The binder covered a surface of the DUF306 domain-containing protein formed by a helix, the loop leading into it, and a second loop from earlier in the chain. Proline, valine and alanine gave this patch a nonpolar centre, with charged side chains around it.

Target sequence: MRSFARHIALPVLATAALLTTLTGCGSGISLDEPIEGPVWRLAQLGDEPIAPGGDAQIQFDRSSGRVSGSGGCNRVSGTFTRSGITLKIGQLASTRMACADPVRGANEAQFLSALQSTTSYSLAPGRLALLDASGRTVATLSSGNR

Starting minibinder, 91 residues: DLRELQEILRELQNYQNLSQEQRMRIVERLMRIVRRLLRQFRHKQSPEAQQIRRNLREFLRFLQEMREQGLISQFQMIVMAQYMIKVAQNQ

Folding the sequences together gives this model.
């Protein structure tokens, strides 16, 4: 007869699961994984690889709110805002040097376009994926010794 | 060269339906065309011809990397083919 006062355990279990979830969430996952600091080297444009040893790279500076680097041929810079996984890059200014070859020129243009279309990002160790408004990866970048 | 490059561009419009083997065959066709154009420009002395040779040497390096790594870029092949069409048309 008193056995299923243990039925109380099921509601308590559900409540405890909620409390356990909150406790777990509080200790397990950081939603604020900063992208600022590392130099991010371009590794992919969309789903396509780029040639190894490319010079396209960017760095986000938290103190100034500016992103800067190279599109491969030209230096580039602009503003950015980041909140959680939301990332918006402002209008990019670039130098106007002729690229060494047409492929590097086209890759630079595509990279700058990818930066301009970014609305969010996904971060993993040494890897930064930039996403557009439809959730598609427009660029993947890497950091560290690669 | 011009006809083969135009054919390659048409095949690249259907890139998603090409097998890896078919994609690699296009890489090799582009390499052959690049080498042929380099021979045609070997003795030309103008600054424009020097730039064309530099660009073609970089194309060969990119294509060789695609073949060696097996990581083929549709976008880069289109850019190379379009550039070489312009070079061939200005002959």
């Amino acid at each position: 007869m008193r056995s299923f006062a243990r039925h109380i355990a099921l509601p308590v279990l559900a409540t405890a699961a909620l409390l356990t979830t909150l406790t777990g969430c509080g200790s397990g996952i950081s939603l604020d994984e900063p992208i600022e600091g590392p130099v991010w080297r371009l590794a992919q444009l969309g789903d396509e690889p780029i040639a190894p040893g490319g010079d396209a790279q960017i760095q986000f500076d938290r103190s100034s709110g500016r992103v800067s680097g190279s599109g491969g041929c030209n230096r580039v810079s602009g503003t950015f805002t980041r909140s959680g996984i939301t990332l918006k890059i402002g209008q990019l200014a670039s130098t106007r040097m002729a690229c060494a070859d047409p492929v590097r020129g086209a890759n630079e243009a595509q990279f700058l376009s990818a930066l301009q279309s970014t609305t969010s990002y996904s971060l993993a160790p040494g890897r930064l994926a930039l996403l557009d408004a439809s959730g598609r990866t427009v660029a993947t970048l890497s950091s560290g010794n690669r | 060269d011009l006809r083969e490059l135009q054919e390659i561009l048409r095949e690249l419009q259907n890139y998603q339906n090409l097998s890896q083997e078919q994609r690699m065959r296009i890489v090799e066709r582009l390499m052959r065309i690049v080498r042929r154009l380099l021979r045609q420009f070997r003795h030309k002395q103008s600054p424009e011809a020097q730039q064309i040779r530099r660009n073609l040497r970089e194309f060969l390096r990119f294509l060789q990397e695609m073949r060696e790594q097996g990581l083929i870029s549709q976008f880069q092949m289109i850019v190379m083919a379009q550039y070489m069409i312009k070079v061939a048309q200005n002959q």

On the target, the site comprised loop residues E48 to P52, A100 and D101, and helical residues P102, V103, R104, A106, N107 and Q110. The binder met it mainly through helices 3 and 4. All mutations were made in the binder, and each step was built on and compared with the reference, the best design up to that point. Every structure, gain, loss and neutral result described here was computed rather than measured.

## Step 1: N55L and S73V

Our model estimated that N55L with S73V diminished binding. N55 in helix 3 had rested against target P102, and loop residue S73 had hydrogen-bonded to target E48. Valine lacks the hydroxyl for such a bond, but the variant could not be placed reliably, and neither mutation was tested alone.

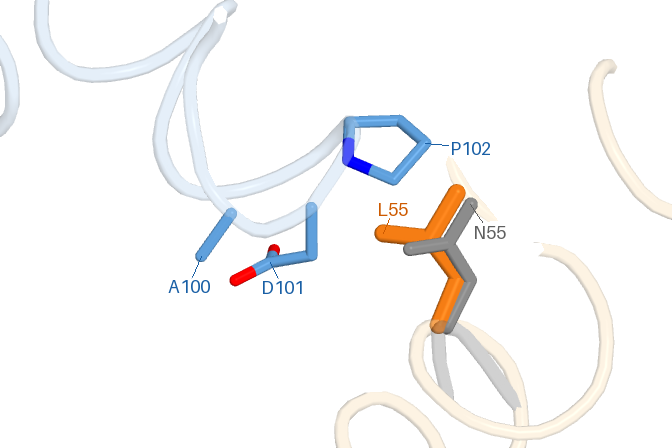
N55L overlaid on the reference pose, with the old side chain in gray, the new one in orange, and target A100, D101 and P102 in blue. Here and below, any dashes link polar atoms that lie close in one sampled model; the discussion ignores those that don't recur across predictions.

## Step 2: Q51E and F59L

The Q51E and F59L variant was predicted to bind the target worse. In helix 3, Q51 had only grazed target A100, whereas F59 had covered P102 and V103. No dependable pose emerged. Leucine may have covered that nonpolar pair less fully, although the added negative charge could also have contributed.

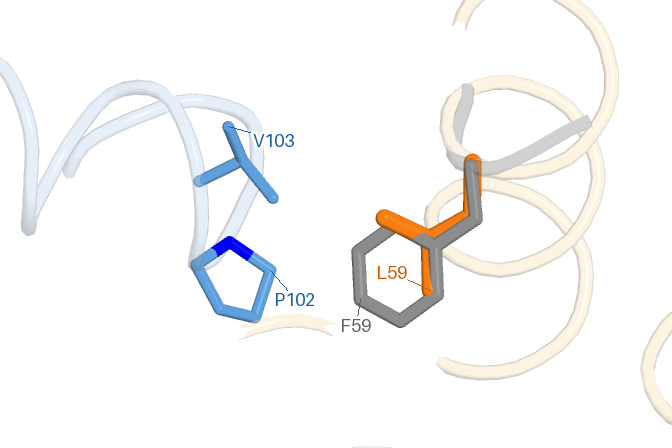
F59L overlaid on the reference pose beside target P102 and V103.

## Step 3: E58Q and F75Y

With E58Q and F75Y applied, binding was expected to weaken. Binder E58 had formed a salt bridge with target R104 while lying close to the like-charged D101. F75 in helix 4 had contacted target A106, N107 and Q110 and made a backbone hydrogen bond to E48. Glutamine would remove both the repulsion and the salt bridge, and tyrosine would add a hydroxyl, but the uncertain pose left the cause open.

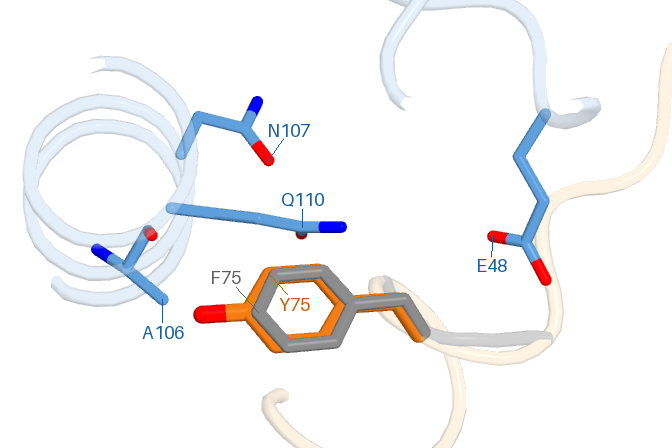
F75Y overlaid on the reference pose near target E48, A106, N107 and Q110.

## Step 4: E58D and I72F

For E58D with I72F, computed binding worsened. Aspartate kept the negative charge near target D101 while shortening the reach toward R104, plausibly a poor trade. Phenylalanine added bulk to the binder loop, where I72 had just brushed target P49. The complex was too uncertain to confirm either effect.

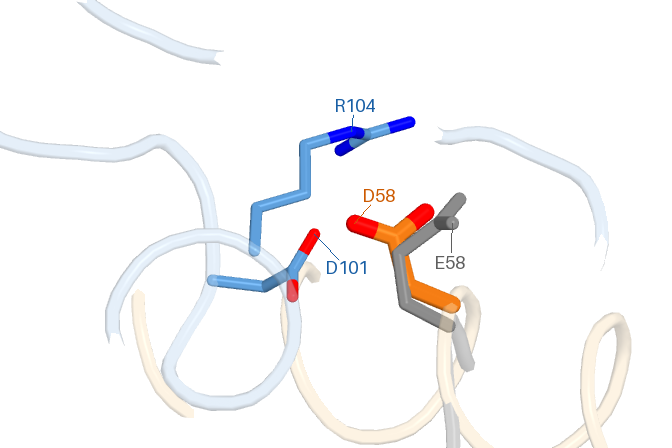
E58D with target D101 and R104.

## Step 5: F59V

Our model estimated that F59V alone reduced binding. The variant had no well-defined position on the target. This isolated change suggested that the broad phenylalanine ring mattered, probably because a short, branched valine cannot span target P102 and V103. Valine is also less favorable within a helix.

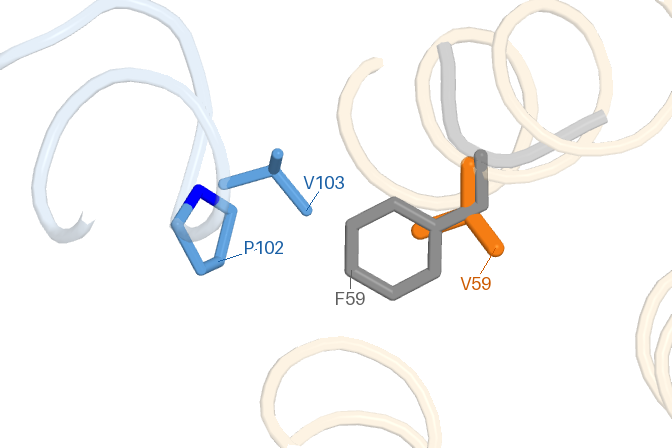
F59V superimposed on the reference pose beside target P102 and V103.

## Step 6: M24Q and F75R

The M24Q and F75R variant was modelled as a weaker binder. M24 in helix 2 had made no lasting target contact, while F75 had lain against the target helix. No reliable arrangement was found. A flexible, charged arginine may have been a poor substitute for the ring, or M24Q may have disturbed the binder's own packing.

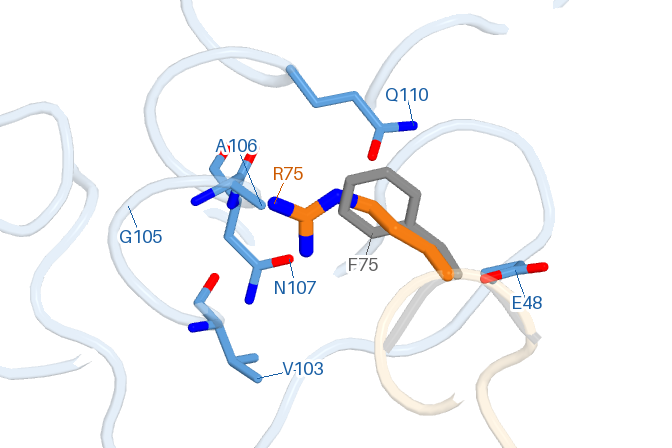
F75R overlaid on the reference pose, with target residues including E48, A106, N107 and Q110.

## Step 7: R61E and F75L

When R61E and F75L were applied, the predicted interaction weakened. R61 in helix 3 had no regular partner on the target. Leucine kept position 75 nonpolar but offered less surface for target A106, N107 and Q110. This hinted that hydrophobicity alone was insufficient, though the charge reversal and an unresolved pose prevented a firm assignment.

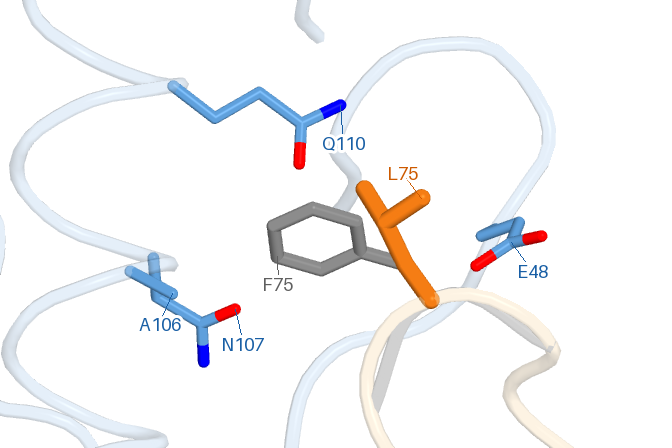
F75L superimposed on the reference pose near target E48, A106, N107 and Q110.

## Step 8: E58H and Q74R

The computed verdict on E58H with Q74R was a large improvement in binding. H58 gave up the salt bridge to target R104 but settled against A100 and D101, hydrogen-bonding to the A100 backbone and to D101. In helix 4, R74 lay against target E48, which Q74 had scarcely reached. Binder Q69 gained contact with target P52, while S73 lost its hydrogen bond to E48.

Replacing a repelling acid with a hydrogen-bond donor and putting a cation near E48 both plausibly suited these acidic loops, although their shares were not separated. Both mutations were carried into the new reference.

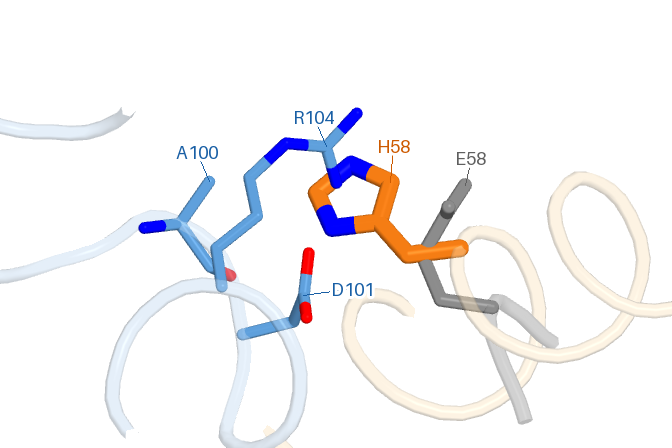
E58H with target A100, D101 and R104.

## Step 9: H58R

Our model estimated that H58R sharply diminished binding. Histidine had fitted against target A100 and D101 and hydrogen-bonded to both, whereas the arginine variant gave no trustworthy pose. Positive charge near D101 therefore seemed insufficient. Arginine may have been too long for those bonds, or repelled by target R104.

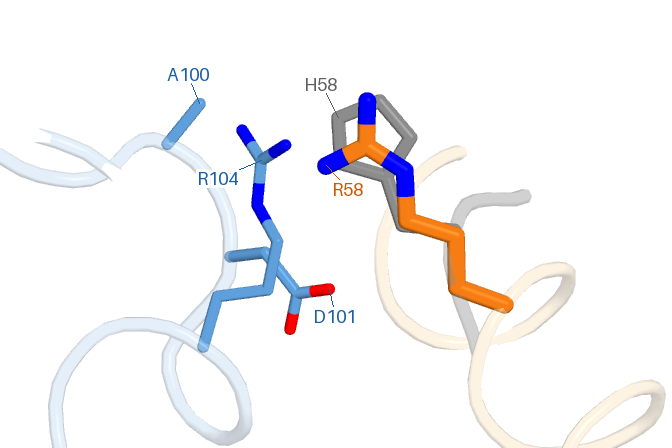
H58R with target A100, D101 and R104.

## Step 10: R54M and Q76V

The R54M and Q76V variant was predicted to bind less well. Position 54 in helix 3 made no sustained contact in either form, and V76 in helix 4 touched target V103 as glutamine had. Binder F62 gained contact with target D101, E65 replaced Q69 against P52, and S73 regained its hydrogen bond to E48. These shifts did not explain the decline.

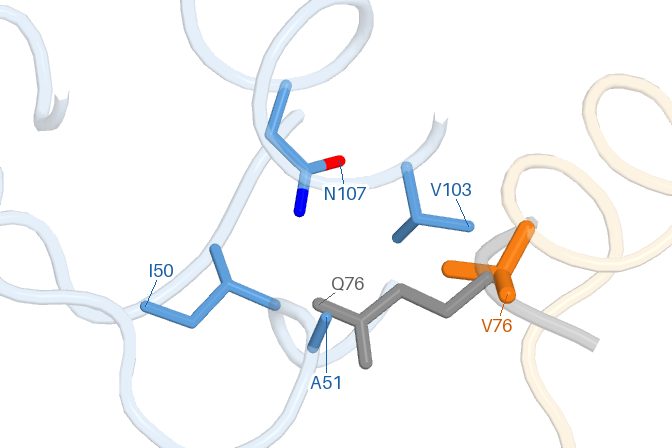
Q76V with target I50, A51, V103 and N107.

## Step 11: Q69I and I72F

With Q69I and I72F applied, binding was expected to weaken greatly. Q69 in helix 3 had leaned on target P52, and I72 had lightly touched P49. The variant could not be positioned with confidence. Step 4 had also included I72F and fared worse, suggesting that a ring fitted poorly here, but it was never tested alone.

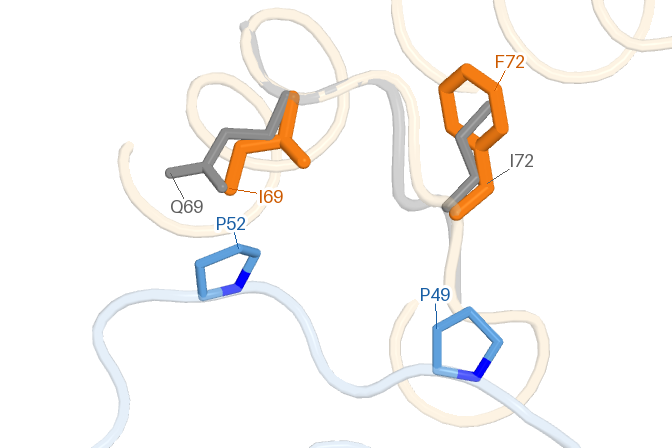
Q69I and I72F overlaid on the reference pose near target P49 and P52.

## Step 12: Y15N

For Y15N, computed binding improved. Neither residue at this binder loop position made persistent target contact. Elsewhere, binder R23 gained a salt bridge with target E48 and Q76 gained a hydrogen bond to the A51 backbone, while F75 lost its backbone bond to E48. The benefit was presumably indirect, perhaps through a shift in how the helices sat. Y15N joined the reference.

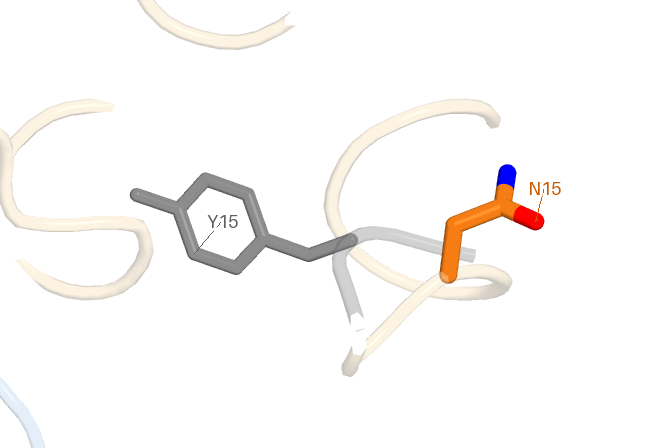
Y15N with the earlier binder overlaid on the new pose and no target residue near enough to draw.

## Step 13: H58R and L71E

Our model estimated that H58R with L71E greatly reduced binding. H58 had contacted target A100 and hydrogen-bonded to D101, and loop residue L71 had rested on target P49. No credible pose remained. H58R had been enough for a large loss in step 9, so any further cost of a charge at position 71 was unclear.

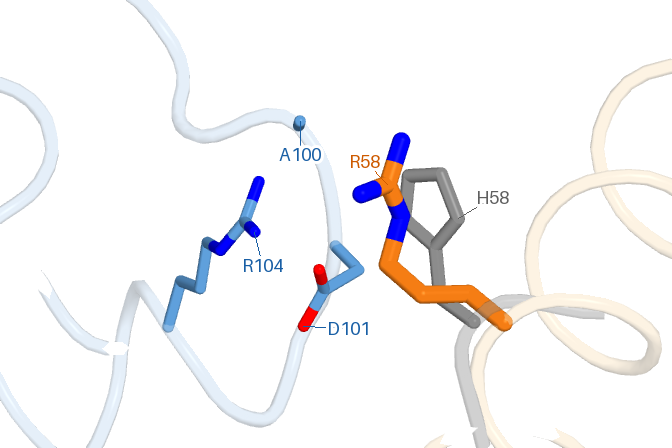
H58R beside target A100, D101 and R104.

## Step 14: H58W and F75S

The H58W and F75S variant was predicted to bind far worse. Tryptophan may have been too bulky for the histidine site at target A100 and D101, while serine removed the ring that had covered A106 and Q110. Either could account for the result, and the bound arrangement was unresolved.

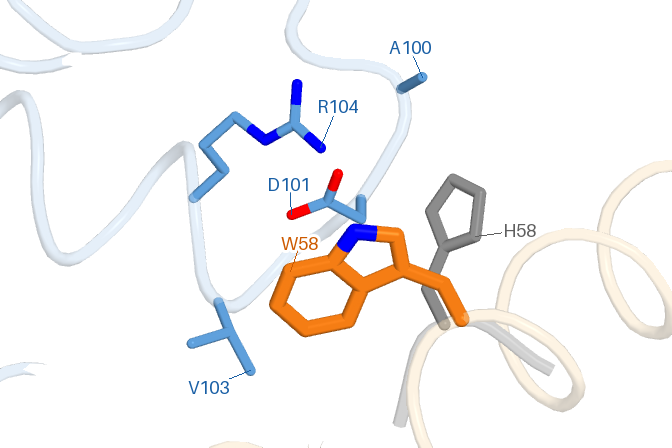
H58W with target A100, D101, V103 and R104.

## Step 15: F59Y and R74Y

When F59Y and R74Y were applied, modelled binding weakened sharply. In the reference, R74 had engaged target E48 through packing, a salt bridge and a backbone hydrogen bond. Tyrosine could not supply that charge, and at position 59 it would bring a hydroxyl toward the target's nonpolar P102 and V103. Without a reliable pose, both explanations remained inferences.

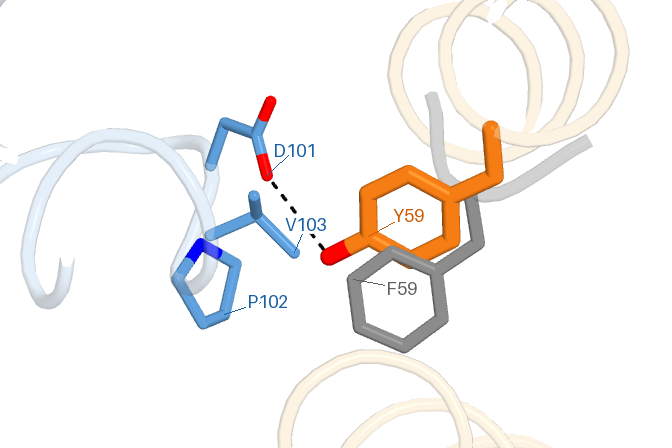
F59Y with target D101, P102 and V103.

## Step 16: Q22E and F62Y

For Q22E with F62Y, predicted binding held about steady. Position 22 in helix 2 had no consistent target contact before or after. F62 in helix 3 had lain against target V103 and R104, whereas Y62 contacted D101 and V103 and hydrogen-bonded to D101 and R104. The new bonds may have been offset by the cost of desolvating the hydroxyl, or by binder R61 coming close to the like-charged R104. Neither mutation was kept.

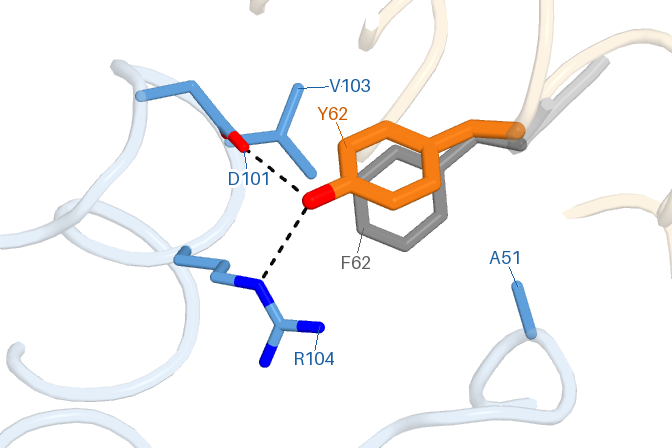
F62Y with target A51, D101, V103 and R104.

## Step 17: E65D and Q69T

Our model estimated that E65D with Q69T boosted binding. In helix 3, E65 had skimmed target P52 and Q69 had pressed against it, while both shorter replacements only brushed A51. Binder L71 gained contact with A51, as M66 lost its packing there and Q76 lost its bond to the A51 backbone. Shorter side chains may have let the binder loop settle better, but the contacts gave no clear explanation. Both mutations entered the reference.

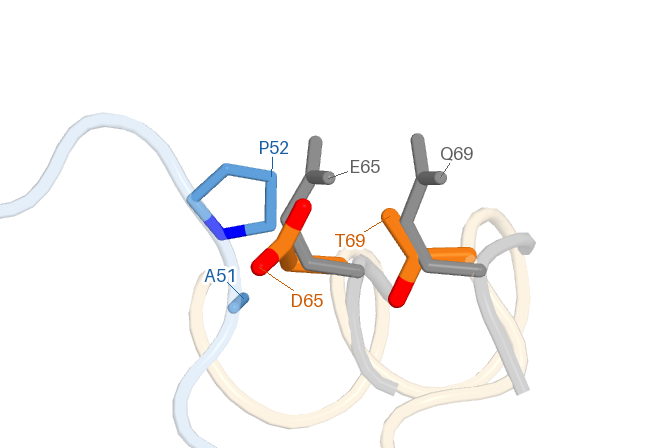
E65D and Q69T with target A51 and P52.

## Step 18: N14R and F59Y

The N14R and F59Y variant was predicted to bind much worse. N14 in helix 1 had no stable target contact, whereas F59 had covered target P102 and V103. The variant's placement was uncertain. Together with step 15, this pointed toward the tyrosine hydroxyl as a liability, although F59Y was never isolated.

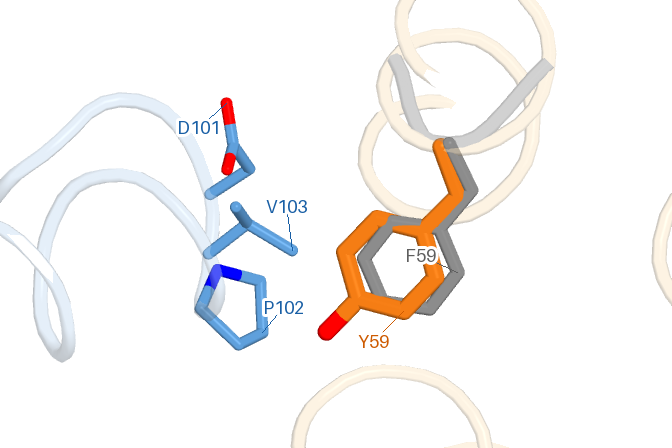
F59Y overlaid on the reference pose near target D101, P102 and V103.

## Final design and target preferences

The best design overall came from step 17 and carried Y15N, E58H, E65D, Q69T and Q74R. Its complex was modelled with confidence, and it was predicted to bind far better than the start.

Final sequence: DLRELQEILRELQNNQNLSQEQRMRIVERLMRIVRRLLRQFRHKQSPEAQQIRRNLRHFLRFLQDMRETGLISRFQMIVMAQYMIKVAQNQ

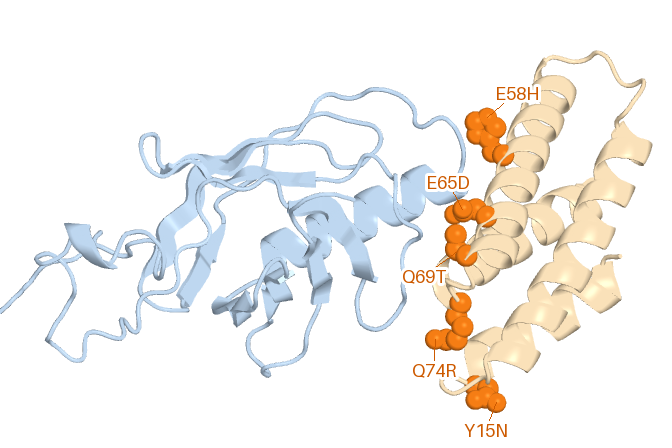
The whole final complex, with the target in pale blue, the binder in pale orange, and side chains differing from the start as orange spheres.

The predictions favored a largely nonpolar cover for the target helix. Binder N55, F59, F62, Q76, V79, M80 and Y83 surrounded target P102 and V103, and F75 lay on A106 and Q110. The evidence for phenylalanine was most direct at position 59. Every replacement of F75 also fared worse, though always alongside another mutation, while position 62 appeared to tolerate tyrosine.

At the acidic edges, the predictions favored histidine at binder position 58, a compact hydrogen-bond partner for target D101, together with arginine at 74, which joined R23 in pairing with target E48. Along target P49 to P52, the preferred design had a nonpolar L71 and the shorter pair D65 and T69. Away from the interface, asparagine was favored over tyrosine at 15.

The predictions argued most clearly against arginine at 58 and valine at 59. From paired mutations only, they also discouraged an acid or tryptophan at 58, leucine or tyrosine at 59, phenylalanine at 72, and loss of the positive charge at 74.